The binder covered a surface on the BRCT domain of *Dichelobacter nodosus* DNA ligase where a largely nonpolar stretch of loop, ending in an aspartate, leads into a helix bearing polar and aromatic side chains.

Target sequence: IIDAPLLGKTVVITGTLPSLSRAEAQKRLETLGAKVTSQVSRQTDFLLLGADAGSKLARAQAFSVPIIDEAQLQTWWQHYGNAV

Starting nanobody (VHH) sequence: QVQLVESGGGLVQAGGSLRLSCAASGSIGNFFLTGWYRQAPGKQRELVAAIDLLGLAHYADSVKGRFTISRGNAKNTVYLQMNSLSVEDTAVYYCAATLYGSLDLGYPESQFAYWGQGTQVTVSS

Co-folded model of the target and the binder:
Amino acid sequence: IIDAPLLGKTVVITGTLPSLSRAEAQKRLETLGAKVTSQVSRQTDFLLLGADAGSKLARAQAFSVPIIDEAQLQTWWQHYGNAV
Amino acid sequence: QVQLVESGGGLVQAGGSLRLSCAASGSIGNFFLTGWYRQAPGKQRELVAAIDLLGLAHYADSVKGRFTISRGNAKNTVYLQMNSLSVEDTAVYYCAATLYGSLDLGYPESQFAYWGQGTQVTVSS
């Protein structure tokens, strides 16, 4: 059982998501326990990537930070979000 | 340079079990997705199982209920427990991983940037 599956994880959101607003995506990530920050660093656990991403994508690639999309967030939300 | 290293392959009788391990060497961030593929002689390589960074797993229909993919305690370590093996499971098993992925694309091989050299699993009747 995982009540806060992203507890202790640091996440950056960049670009335009296909269906969620940035605020909605941030709220879902925070509900799952993540800390959403504005800057990509080597300590960032993953980047949530939307369309037309800027320099944050390049930094994530340079630091080998995992990159997920909205479909993955929706999958996690469906699996974990009703239990939180 | 990051390398994936498989272990645990070998010869086993039908009905038996094997546990494969995959570990990453080198310095790298957490993989978004790690999985196992297999290739039998003369066949295309096929997905067996995959697990994401939170531990959610996906299985090919041919192995559901018999195989279990899991994450180890060590960073970027993944296991494949294979039970109730049959001769049809004979193949070279490859560990594969990626920092980037999209579930909208499914699990195409092109999505995985890192591959092991493979470990032979042979199931005798």

Residues are numbered sequentially along each chain, not by an antibody scheme. The binder's CDR3 lay along the target loop from S64 to D69, CDR1 met I68 and Q72, and CDR2 covered the patch around L6, W76 and Y80. All structures and binding effects came from computation, not measurement. Each round made one binder mutation in the baseline, the best design up to that point.

Round 1 made G101→F in CDR3, where the glycine only grazed target I67 and D69. The predicted effect was to improve binding, and the variant became the baseline. F101 formed a main-chain hydrogen bond with the I67 backbone, while binder F32 gained contact with target W76 and binder L53 lost it. Replacing flexible glycine may have steadied the backbone pairing.

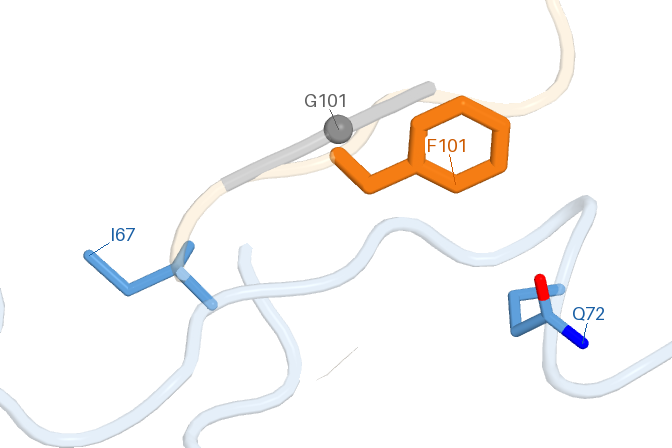
G101→F beside target I67 and Q72, with the old side chain gray, the new one orange and target residues blue. Only one of the repeated predictions is pictured each time, with dashes for its possible hydrogen bonds; the text goes by what most predictions agree on, which may be fewer bonds.

Round 2 tested Y100→M in CDR3, replacing a ring that rested on target Q61 and I67. The computed comparison favored the baseline by a wide margin. The variant could not be placed reliably on the target, so no contacts explain the loss.

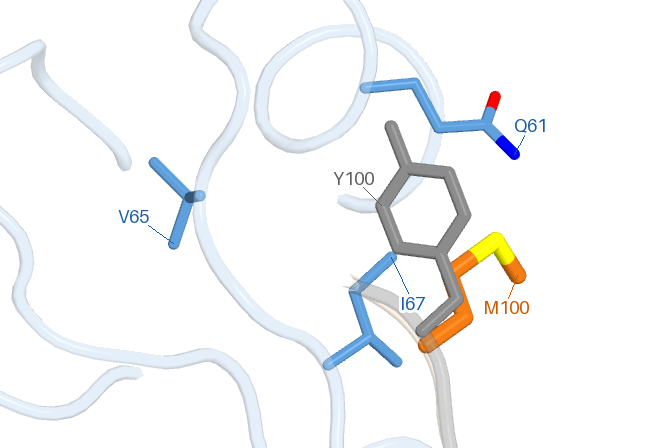
Y100→M with target Q61, V65 and I67.

Round 3 introduced D104→I at a CDR3 aspartate lying near the like charge of target D69. The variant was expected to bind less tightly than the baseline. I104 packed against target A71, but a nonpolar group beside the D69 carboxylate probably cost more than relieving the repulsion gained.

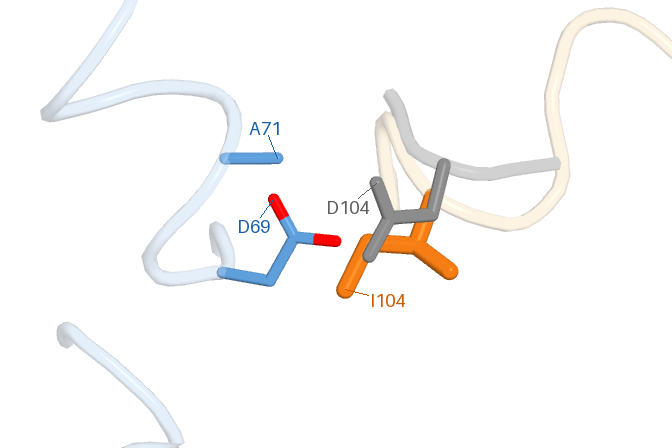
D104→I with target D69 and A71.

In round 4, F32→Y added a hydroxyl to the CDR1 ring contacting target P66, I68, Q72 and W76. In the predictions, it performed worse than the baseline. Y32 hydrogen-bonded to Q72 but lost P66, suggesting that the polar bond did not repay the disturbed packing.

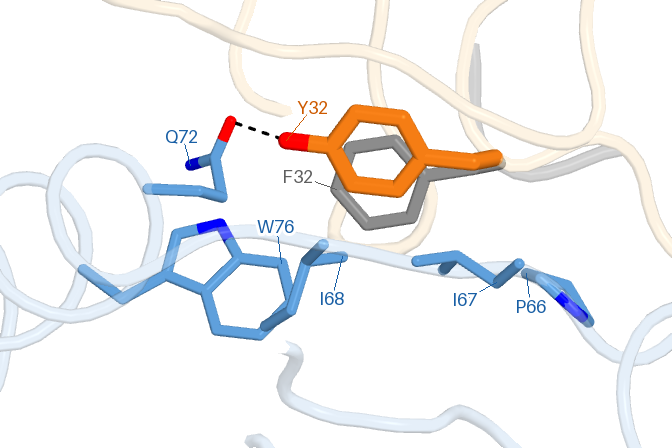
F32→Y with target P66, I67, I68, Q72 and W76.

Round 5 returned to the aspartate near target D69 with D104→S. The modelled effect was stronger binding, and the mutation was kept. S104 hydrogen-bonded to D69 through both backbone and side chain, while binder S102 gave up its own bond to that residue. A repulsion had apparently become an attraction.

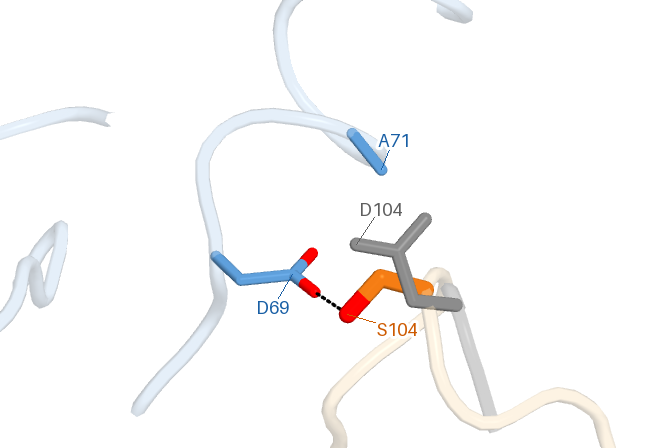
D104→S with target D69 and A71.

Round 6 placed F101→E at the residue paired with the target I67 backbone. The predicted advantage lay heavily with the baseline. No dependable bound structure emerged, although an added negative charge near target D69 may have been unfavorable.

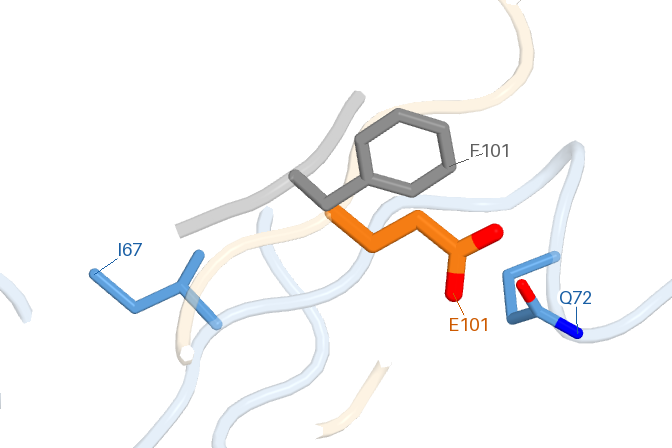
F101→E with target I67 and Q72.

In round 7, L103→V shortened a CDR3 residue that touched target A71 and Q72 and bonded to D69 through its backbone. The variant was expected to bind about as tightly as the baseline, which was retained. V103 kept only the A71 contact and several other interactions lapsed, but a restored bond from binder S102 to D69 perhaps compensated.

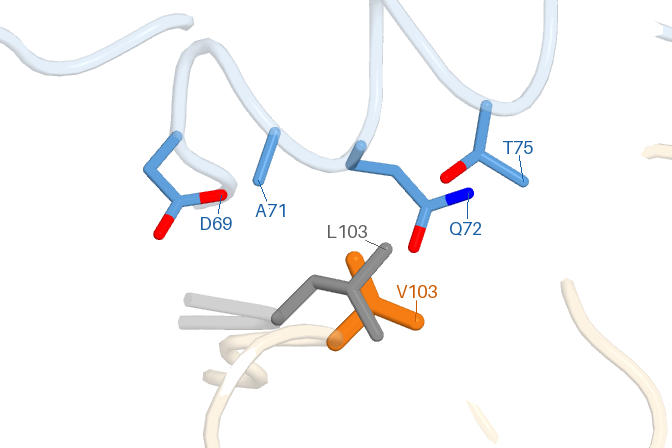
L103→V with target D69, A71, Q72 and T75.

Round 8 made L54→I in CDR2, where leucine lay against target P5, L6 and W76. The variant outperformed the baseline in the calculations and replaced it. I54 kept L6 and W76 and exchanged P5 for Y80, so its branching may have fitted this hydrophobic patch better.

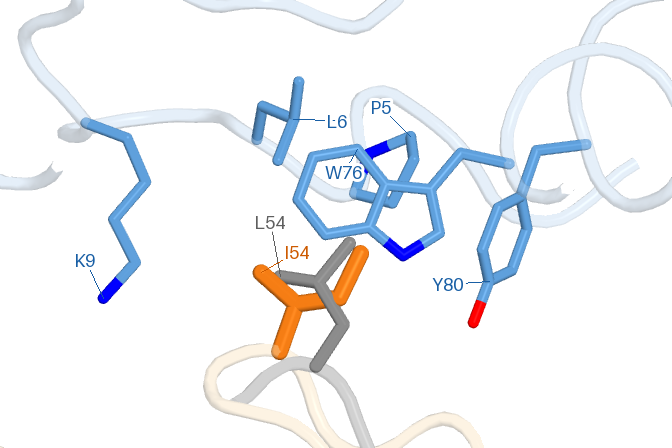
L54→I with target P5, L6, K9, W76 and Y80.

Round 9 tested S104→H at the serine hydrogen-bonded to target D69. This did essentially nothing to predicted binding, and serine stayed. H104 made the same kinds of bond to D69, implying that hydrogen bonding mattered more here than size.

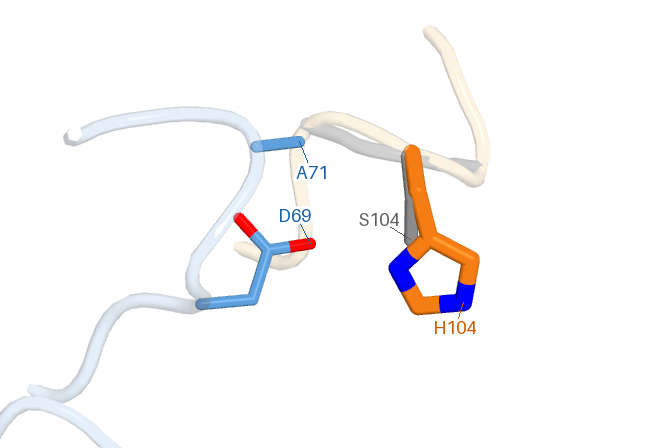
S104→H with target D69 and A71.

In round 10, I54→Q put an amide where isoleucine contacted target L6, W76 and Y80. The baseline held a large advantage in computed binding. Q54 bonded to the target P5 backbone but lost Y80, and binder L99 and L103 also lost some packing. A polar group was probably costly to bury in this patch.

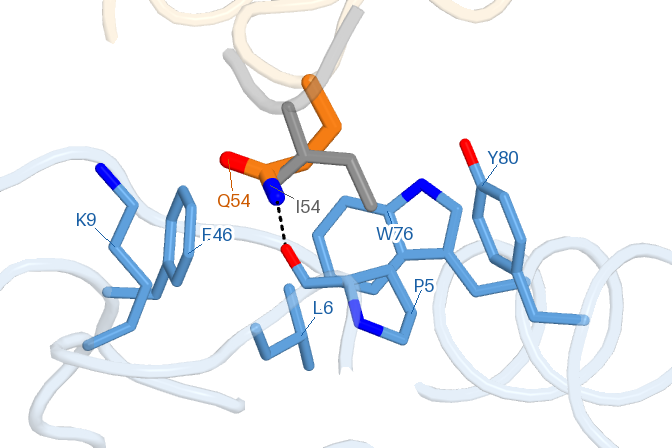
I54→Q with target P5, L6, K9, F46, W76 and Y80.

Round 11 introduced F101→M at the main-chain pairing with target I67. The variant was expected to bind far less tightly than the baseline. M101 scarcely reached I67, and packing by binder F32 and L103 thinned. The aromatic ring may therefore have supported the CDR3 conformation in a way that glycine, glutamate and methionine could not.

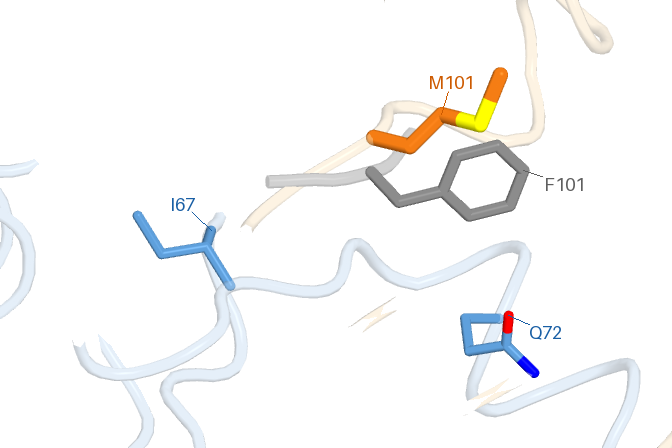
F101→M with target I67 and Q72.

In round 12, F32→I removed the ring spanning target P66, I68, Q72 and W76. As modelled, the variant performed far worse than the baseline. I32 reached only P66 and I68. Together with the tyrosine result, this suggested that the position had to bridge the target's loop and helix fully.

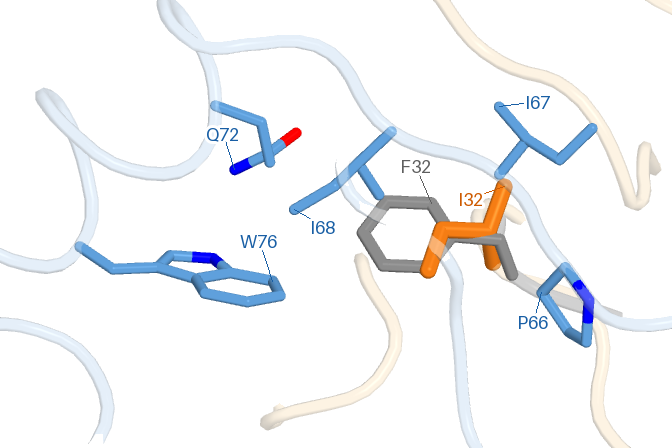
F32→I with target P66, I67, I68, Q72 and W76.

Round 13 made Y100→T at the tyrosine lying on target Q61 and I67. Predicted binding was essentially unchanged, and the baseline stood. T100 kept I67 but not Q61, while binder S102 gained contact with target D69 and binder I54 lost Y80. The ring thus seemed dispensable, though the contacts did not show why threonine was tolerated and methionine was not.

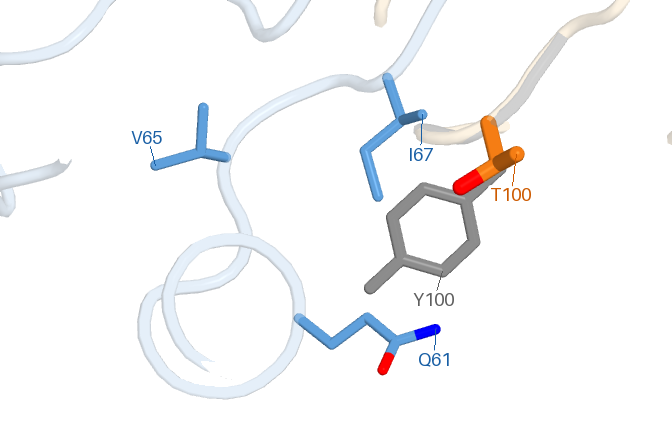
Y100→T with target Q61, V65 and I67.

Round 14 tested L103→T, where leucine now touched target A71, Q72 and T75 and bonded to D69 through its backbone. The computed advantage went to the baseline. T103 lost T75 and hydrogen-bonded to Q72, while binder D52 lost its bond to Q72. Since similarly sized valine had been tolerated in an earlier baseline, polarity was the likelier cause.

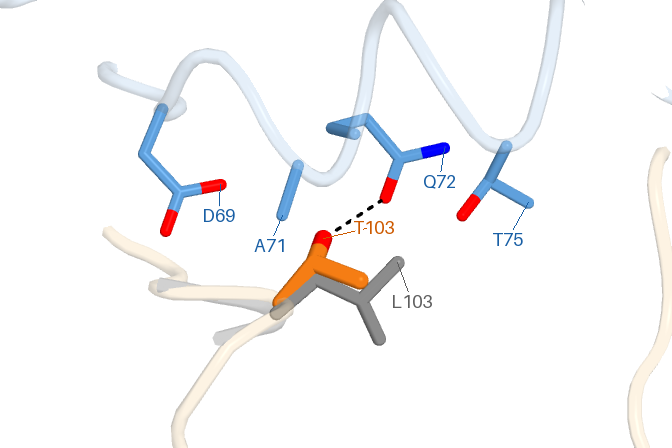
L103→T with target D69, A71, Q72 and T75.

In round 15, L99→V trimmed a CDR3 residue that contacted target S64 and P66 and paired with the I67 backbone. The variant was expected to bind less tightly than the baseline. V99 preserved the pairing and the P66 contact but lost S64, presumably for lack of reach.

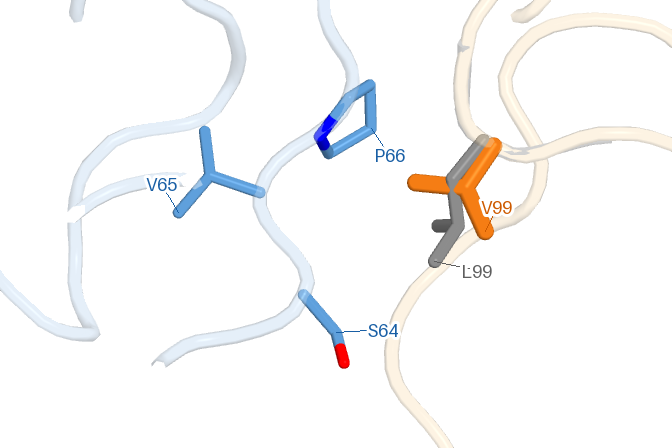
L99→V with target S64, V65 and P66.

Round 16 made S104→L at the serine bonded to target D69. The variant fared worse than the baseline in the predictions. L104 touched target A71 but made no bond to D69, although binder S102 regained one. As with isoleucine, nonpolar packing appeared a poor substitute for a polar residue here.

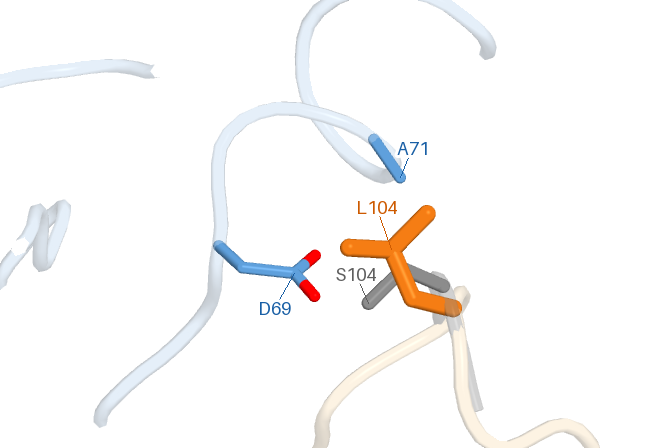
S104→L with target D69 and A71.

The best design overall combined G101→F, D104→S and L54→I, and was predicted to bind far better than the starting nanobody, with a confidently modelled interface.

Final sequence: QVQLVESGGGLVQAGGSLRLSCAASGSIGNFFLTGWYRQAPGKQRELVAAIDLIGLAHYADSVKGRFTISRGNAKNTVYLQMNSLSVEDTAVYYCAATLYFSLSLGYPESQFAYWGQGTQVTVSS

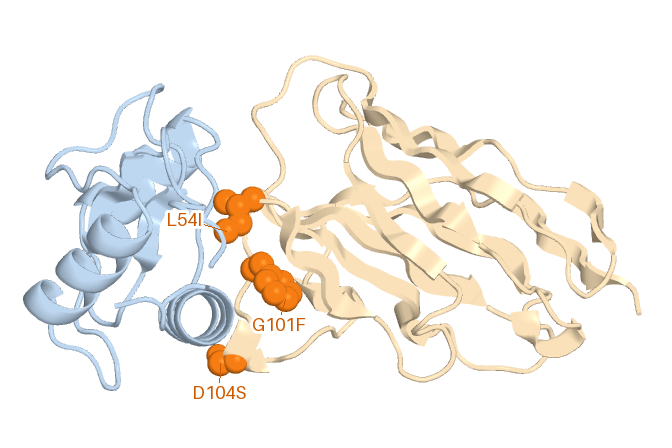
The final complex, with the target pale blue, the binder pale orange and the side chains that differ from the start as orange spheres.

Overall, the predictions favored a binder that paired its CDR3 backbone with target I67, through positions 99 and 101, and surrounded that pairing with nonpolar packing. In the binder, they preferred leucine at 99, phenylalanine at 101, phenylalanine at 32 to span target P66 to W76, and isoleucine at 54 against target L6, W76 and Y80. Position 103 suited an aliphatic side chain, and 104 a hydrogen-bond donor such as serine or histidine facing target D69, while 100 accepted tyrosine or threonine. Binder D52 and L56 also made contacts but were not varied. The predictions disfavored acidic or aliphatic residues at 104, added polarity at 32, 54 or 103, shorter side chains at 32 or 99, methionine at 100, and glycine, glutamate or methionine at 101.